Student: What is the target, and where does the antibody meet it?

Tutor: It is an acyl carrier protein from Actinomycetes. The site spans helices and nearby loops, mixing hydrophobic side chains with acidic ones.

Student: Here is the target: MNTHDSSLGDGTGGGRPTAEEIQRFLAEHVSGMAGLPVGQVDVSAPIASFGIDSVHAIELVVTMEEWLGIPLPDNLPWSHPTIEMIAKELGTGEPPSEMSA

And the starting antibody Fv: VH: EVQLVQSGAEVKKPGESLKISCKGSGYTFTKYTIGWVRQMPGKGLEWMGIILRVAFTARYSPSFQGQVTISADKSITTAYLQWSSLKASDTAMYYCARIDLSRGRLRIYWGQGTLVTVSS VL: DIVMTQTPLSSPVTLGQPASISCRSSQSLLIEYLGDLLSWLQQRPGQPPRLLIYKASNRLSGVPDRFSGSGAGTDFTLKISRVEAEDVGVYYCMQTDVVLYTFGGGTKVEIK

Computed backbone of the complex, before any changes:
């Protein structure tokens, strides 16, 4: 049950975000870090291809931990180097098989 | 001009607590990561941990986890390194550093160092 | 943890002669699209460390061109083409692939 930030979703009776929701969340943060419009963030591309290095990668992990309300491994962006892979690993429900990003 | 100014040298006894500081100026404090590096007398450099700008969350190297506390106070643009109970083996020079890593490009701004001596 | 191993531990050098320092990492430091995130630092006696080179071979502004870095993957080298008196100090490699960063054990460069 994710109750860490009521502005992100329903804190009562709801489940963990879907893979699609996680992809959108990550794409928005990567967009900000990379200085790219969110529509140009290819969720199937390696995160490093946007110039995101170790400090920014750990900041993504911390941001995800706060949003999801669960601890995450610090090596997640290295073991799952794309937004799509992270979202599939962490999300509920079936991830989208095609992404327009 | 980016500056990191550390608190002065400390002479302490084993078992005492200590909190040393690193005050940043010349930049937006909340936009950059600060880390702490230990150098024991005659020894090399060791990263102890960092405090991330996100939620001011600390991350520690394994050998320092549970041994020290890294924190920050954004209202006075200061990072801290803290012991609850010092040991003689904590005798060392301690540096703070602002780590700028972006797109693989690295810059580091160092504090002047704080010498901590722990002796009976 | 990525272990960084430096050799030699001590490098006594005649003034004007070259010095060469090796650094080996326990795993490849190459990150696709970013390069090998290996840095070299200098610590002169009584001073804080100073960054010389990042991304294996990129010299920072103000670092003399007698300093050069090379290597890839797990094996890296710092060269000083002609050692000057001001180059005395300890040199460290450091990986920035993974937080927390790790230093090599250091190489002391001294004039013999």
């Amino acid at each position: 049950m994710n109750t860490h930030d009521s502005s992100l979703g329903d804190g009562t009776g709801g489940g963990r975000p879907t893979a699609e929701e996680i992809q959108r969340f990550l794409a928005e943060h990567v967009s900000g870090m990379a200085g790219l419009p969110v529509g140009q963030v290819d969720v199937s591309a390696p995160i490093a291809s946007f110039g995101i290095d170790s400090v920014h990668a750990i900041e993504l992990v911390v941001t995800m931990e706060e949003w999801l309300g669960i601890p995450l491994p610090d090596n997640l962006p290295w073991s799952h180097p794309t937004i799509e892979m992270i979202a599939k690993e962490l999300g509920t429900g079936e991830p989208p098989s095609e992404m327009s990003a | 001009e980016v500056q990191l100014v550390q608190s002065g040298a400390e002479v302490k006894k084993p078992g005492e607590s200590l909190k040393i500081s690193c005050k940043g100026s010349g930049y937006t404090f909340t936009k950059y990561t600060i880390g702490w590096v230990r150098q024991m007398p005659g020894k090399g450099l060791e990263w102890m941990g960092i405090i991330l700008r996100v939620a001011f969350t600390a991350r520690y190297s394994p050998s320092f986890q549970g041994q020290v506390t890294i924190s920050a106070d954004k209202s006075i643009t200061t990072a801290y390194l803290q012991w609850s109970s010092l040991k003689a083996s904590d005798t060392a020079m301690y540096y703070c550093a602002r780590i700028d890593l972006s797109r693989g490009r690295l810059r580091i701004y160092w504090g002047q160092g704080t010498l901590v001596t722990v002796s009976s | 943890d990525i272990v960084m191993t430096q050799t030699p531990l001590s490098s006594p050098v005649t003034l004007g002669q070259p010095a060469s320092i090796s650094c080996r990492s326990s795993q490849s430091l190459l990150i696709e699209y970013l390069g090998d995130l290996l840095s070299w630092l200098q610590q002169r006696p009584g001073q804080p460390p100073r960054l010389l080179i990042y991304k294996a071979s990129n010299r920072l502004s103000g670092v003399p061109d007698r300093f050069s870095g090379s290597g890839a993957g797990t094996d890296f080298t710092l060269k000083i083409s002609r050692v000057e008196a001001e180059d005395v100090g300890v040199y460290y490699c450091m990986q920035t692939d993974v937080v927390l960063y790790t230093f090599g054990g250091g190489t002391k460069v001294e004039i013999k």

Tutor: H: marks the heavy chain and L: the light, while target residues have no prefix. Numbering is sequential along each chain. The structures are computed, so read every effect on binding as a prediction rather than a measurement.

Student: The first step is H:T57→W with L:V99→H. H:T57 grazes V62, while L:V99 rests against S54, V55 and I58. What happens?

Tutor: Predicted affinity is far lower, and the antibody cannot be placed reliably. Polar histidine may suit that largely hydrophobic patch poorly, or tryptophan may crowd V62. The start remains the current lead.

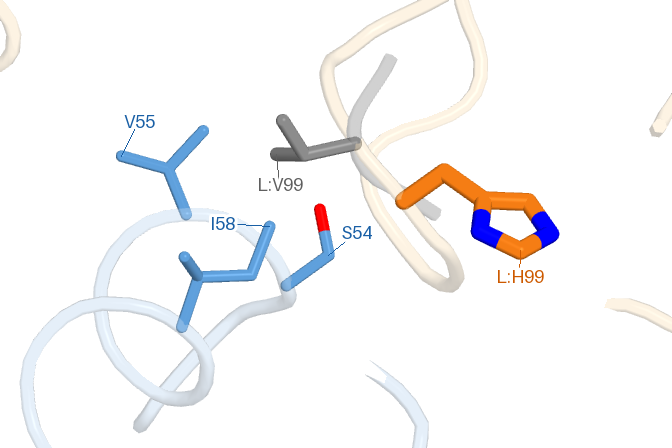
L:V99→H beside target S54, V55 and I58, with the old side chain gray, the new one orange and target residues blue. These views use one predicted model apiece and draw its polar contacts as dashes; the discussion ignores those that don't recur across predictions.

Student: What about H:L101→F, L:Y33→L and L:T96→S? H:L101 lies against D53 and V55, L:Y33 covers P46 and S49, and L:T96 just reaches S54.

Tutor: This variant is predicted to bind much more weakly. It has no dependable pose to inspect. Losing the flat ring against P46 could matter, but the three effects cannot be separated.

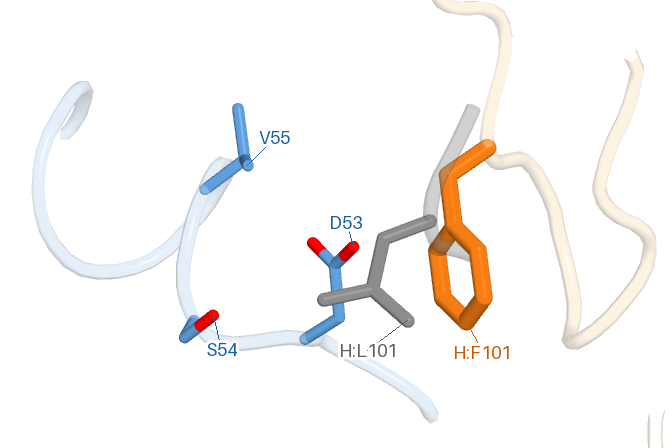
H:L101→F near target D53, S54 and V55.

Student: Next come H:L52→I, H:R53→N and L:L34→V. Both heavy residues contact E59, with H:R53 forming a salt bridge there and a hydrogen bond to H56. L:L34 meets G51 and D53.

Tutor: The combination comes out far behind in the prediction, with its placement uncertain. Isoleucine and valine branch closer to the backbone than leucine and may fit differently. Asparagine also removes a charge, so no single cause stands out.

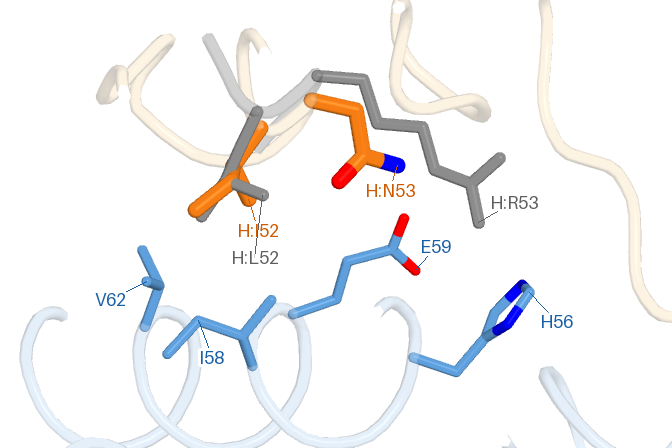
H:L52→I and H:R53→N with target H56, I58, E59 and V62.

Student: H:G104 only brushes D53, as L:E32 does A48. How do H:G104→R and L:E32→D fare?

Tutor: They are expected to hurt badly. No reliable complex emerges, and those faint contacts hardly explain why. Perhaps replacing glycine with something so large disturbs CDR-H3, the third heavy-chain binding loop.

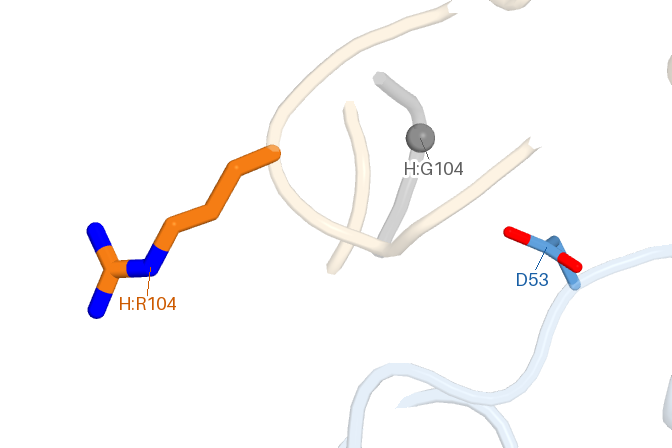
H:G104→R near target D53, with the variant laid onto the earlier design's pose.

Student: Consider H:R53→L, H:R59→K and L:L34→Y. H:R53 engages H56 and E59, H:R59 forms a salt bridge with D74, and L:L34 sits on G51 and D53.

Tutor: By the model, this is much less likely to bind, and its contacts are unresolved. Tyrosine may be too bulky beside the target loop, or lysine may reach D74 less well despite keeping the charge.

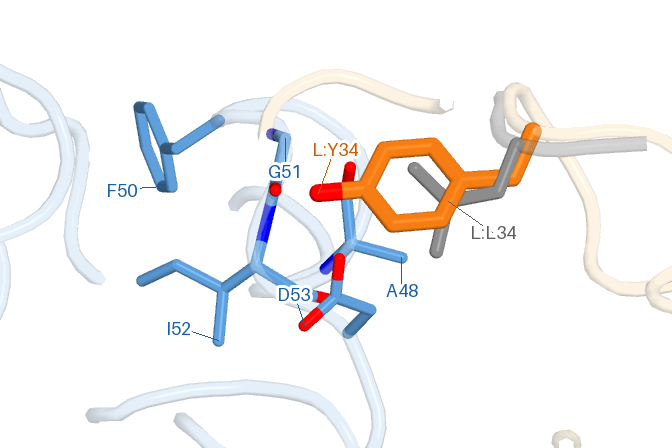
L:L34→Y overlaid on the earlier pose, with target A48, F50, G51, I52 and D53.

Student: And H:L101→H with L:T96→N, changing the leucine against D53 and V55 and the threonine skimming S54?

Tutor: Predicted affinity drops a long way, with no trustworthy pose. Both new side chains need well-placed hydrogen-bond partners when buried, and one or both may lack them.

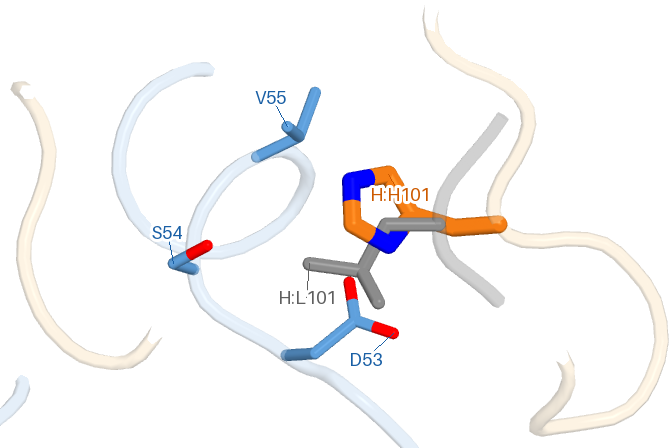
H:L101→H overlaid on the earlier pose beside target D53, S54 and V55.

Student: H:T33 lightly touches V55 and E59, and H:S102 lightly touches D53. What do H:T33→E and H:S102→R do?

Tutor: The pair is expected to hurt. The binding geometry is unclear, but a glutamate near E59 could bring two negative charges together.

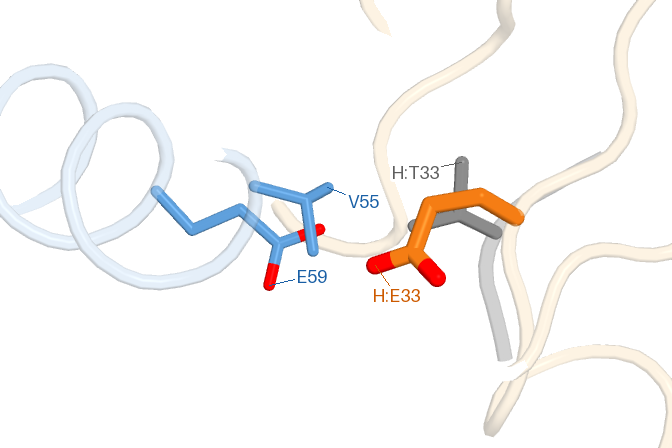
H:T33→E with target V55 and E59.

Student: How about H:S102→A and H:G104→S? Both original residues sit at the fringe of D53.

Tutor: Predicted affinity is about the same, so the current lead stays. Neither new residue holds a lasting contact, and H:R103 loses its backbone-to-backbone hydrogen bond with G51. That suggests these contacts contribute little.

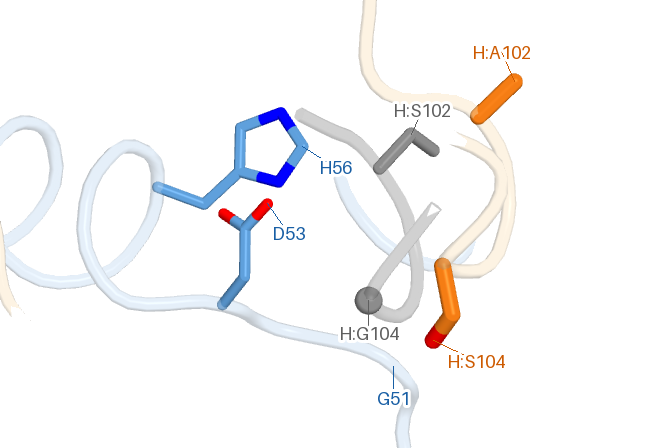
H:S102→A and H:G104→S near target G51, D53 and H56.

Student: Now take H:L101→G, at the contact with D53 and V55, and L:Y33→L, at the contact with P46 and S49.

Tutor: That design falls far behind in the prediction and finds no convincing placement. Glycine removes side-chain packing and may loosen the loop. However, L:Y33→L also appears in an earlier large loss and could be responsible.

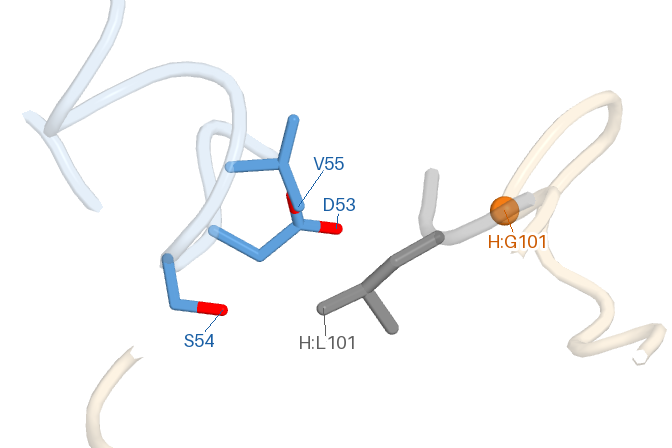
H:L101→G overlaid on the earlier pose, with target D53, S54 and V55.

Student: What of L:Y33→V and L:Y101→S? The first tyrosine lies on P46 and S49, the second on V55.

Tutor: The variant is predicted to bind more weakly. Its contacts cannot be read with confidence, but such small side chains probably cover less of the proline and valine than the rings do.

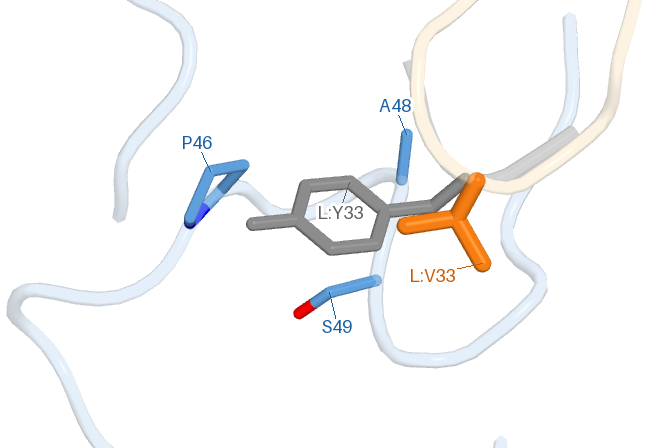
L:Y33→V overlaid on the earlier pose beside target P46, A48 and S49.

Student: Then there is H:R53→S with L:D97→I. The arginine pairs with E59 and hydrogen-bonds to H56, while the aspartate scarcely meets S54.

Tutor: Binding is far less likely, by the model, and no pose is well supported. The arginine's loss could contribute, but so could a hydrophobic residue unsettling the loop that carries L:V99. The start is still the current lead.

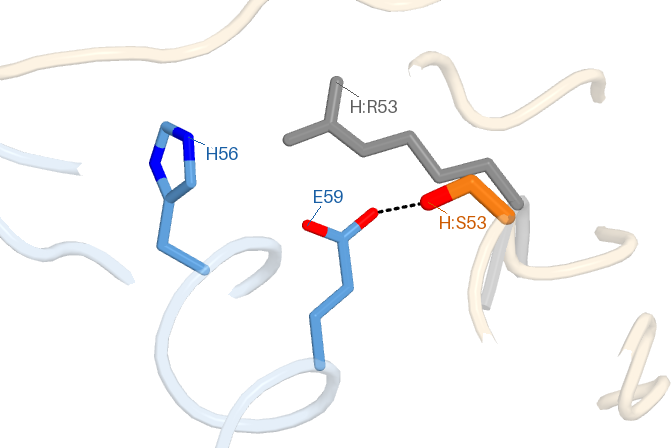
H:R53→S with target H56 and E59.

Student: What follows from H:T57→R and H:L101→K, replacing the threonine grazing V62 and the leucine on D53 and V55?

Tutor: The prediction is roughly level, and neither is kept. H:R57 leans on V62 and forms salt bridges with E65 and E66, while H:K101 lies against D53 and forms another. Meanwhile H:R103 loses its hydrogen bonds to the backbones of A34 and G51. Those losses, or the cost of pulling water off charged groups, may offset the new pairs.

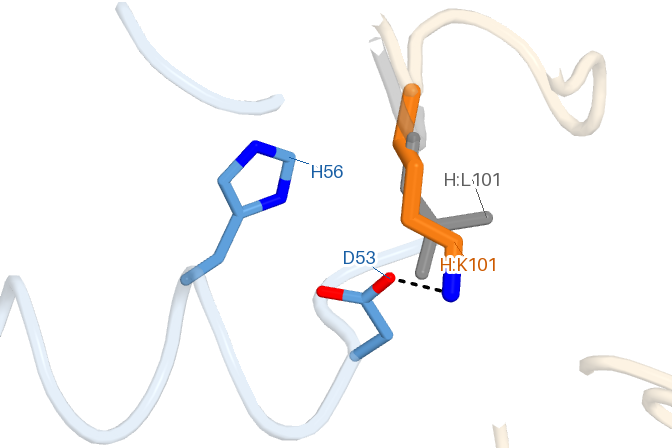
H:L101→K near target D53 and H56, with the old binder laid onto the new pose.

Student: And H:L101→Y with H:I108→L? H:L101 contacts D53 and V55, whereas H:I108 has no consistent target contact.

Tutor: Predicted affinity is higher, and this becomes the current lead. H:Y101 rests on D53, and its backbone hydrogen-bonds to H56. H:L108 stays off the interface. H:R59 gains packing against D74, while H:R103 loses its backbone bond to G51. The loop may settle more favorably, through either substitution or both.

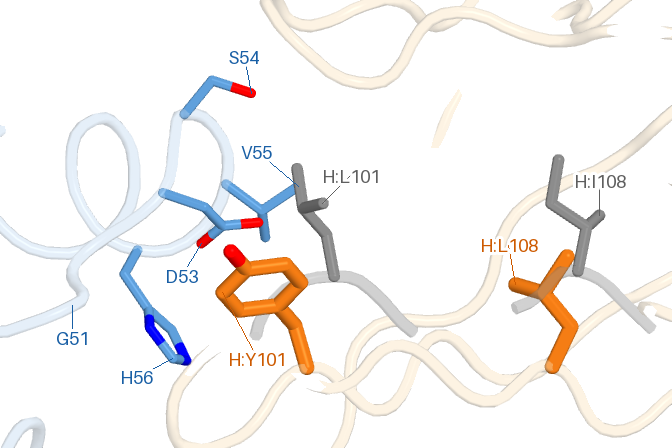
H:L101→Y and H:I108→L with target G51, D53, S54, V55 and H56.

Student: On that background, what about H:K31→D and H:T57→S? The lysine makes no regular contact, and the threonine only brushes V62.

Tutor: Together they come out ahead in the prediction, and both carry forward. H:S57 now sits against V62, perhaps because a smaller side chain allows a closer approach. H:D31 makes no lasting contact, so any contribution from it is unexplained.

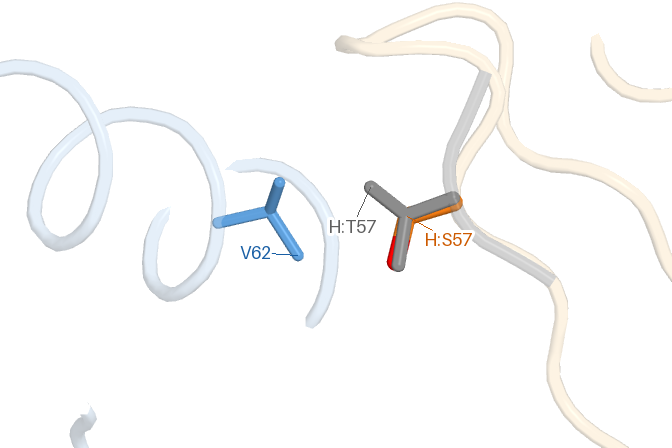
H:T57→S beside target V62.

Student: How do H:R53→G, H:Y101→T and L:Y33→F fare? In the current lead, H:R53 lies against E59 in a salt bridge, H:Y101 contacts D53 and H56, and L:Y33 covers P46, A48 and S49.

Tutor: The variant is predicted to bind more tightly and becomes the current lead. H:T101 rests on D53 and hydrogen-bonds to both D53 and H56. L:F33 keeps the ring's contacts, so the hydroxyl seems dispensable. H:G53 loses touch with the target, but H:L52 gains I58 and V62, and L:L34 picks up D53. Removing the arginine may let its loop nestle against the helix, though no substitution is isolated. Its salt bridge is apparently unnecessary here, which cautions against blaming earlier losses on that alone.

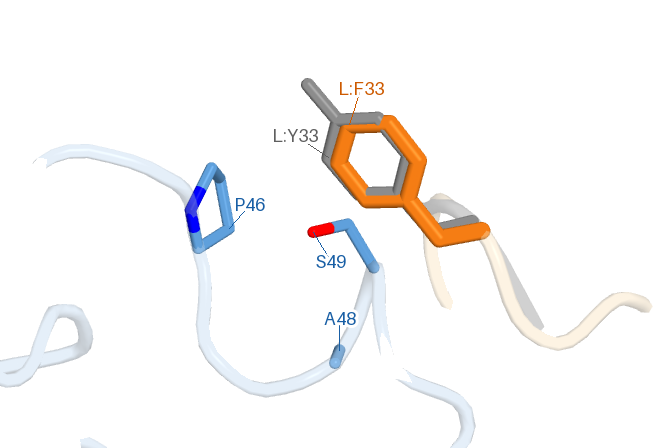
L:Y33→F with target P46, A48 and S49.

Student: Which design is best overall?

Tutor: This one, far ahead of the start in the prediction. It carries H:K31→D, H:R53→G, H:T57→S, H:L101→T, H:I108→L and L:Y33→F, and its interface is modeled with confidence.

Its sequence is: VH: EVQLVQSGAEVKKPGESLKISCKGSGYTFTDYTIGWVRQMPGKGLEWMGIILGVAFSARYSPSFQGQVTISADKSITTAYLQWSSLKASDTAMYYCARIDTSRGRLRLYWGQGTLVTVSS VL: DIVMTQTPLSSPVTLGQPASISCRSSQSLLIEFLGDLLSWLQQRPGQPPRLLIYKASNRLSGVPDRFSGSGAGTDFTLKISRVEAEDVGVYYCMQTDVVLYTFGGGTKVEIK

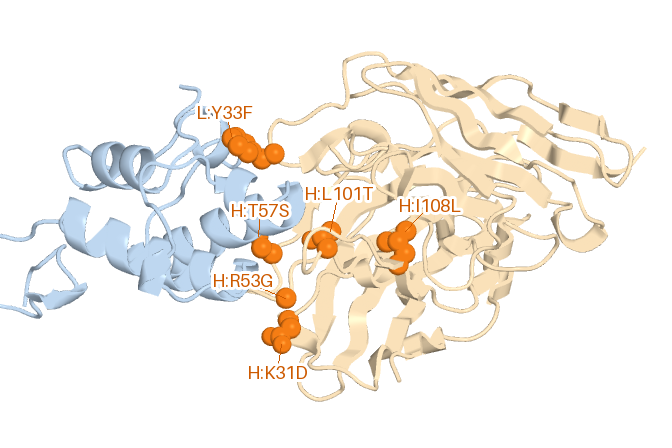
The whole final complex, with the target pale blue, the binder pale orange and side chains that differ from the start as orange spheres.

Student: So what does this target want from a binder?

Tutor: The predictions favor hydrophobic side chains along the helix: H:L52 and H:V54 around E59 and V62, L:V99 on S54, V55 and I58, and L:Y101 on V55. Nearby they favor an aromatic ring, as in L:F33, over P46, A48 and S49, with L:L34 against G51 and D53.

Compact polar residues complete the fit, with H:T101 hydrogen-bonding to D53 and H56, H:T33 to E59, and H:S57 resting on V62. H:R59 supplies a salt bridge to D74.

The predictions disfavor variants that strip the light chain's contacting rings, put histidine on the hydrophobic patch or add an acid beside E59, although each of those changes comes with others. And despite the acidic surface, extra salt bridges need not raise predicted affinity. Close fit appears to matter more.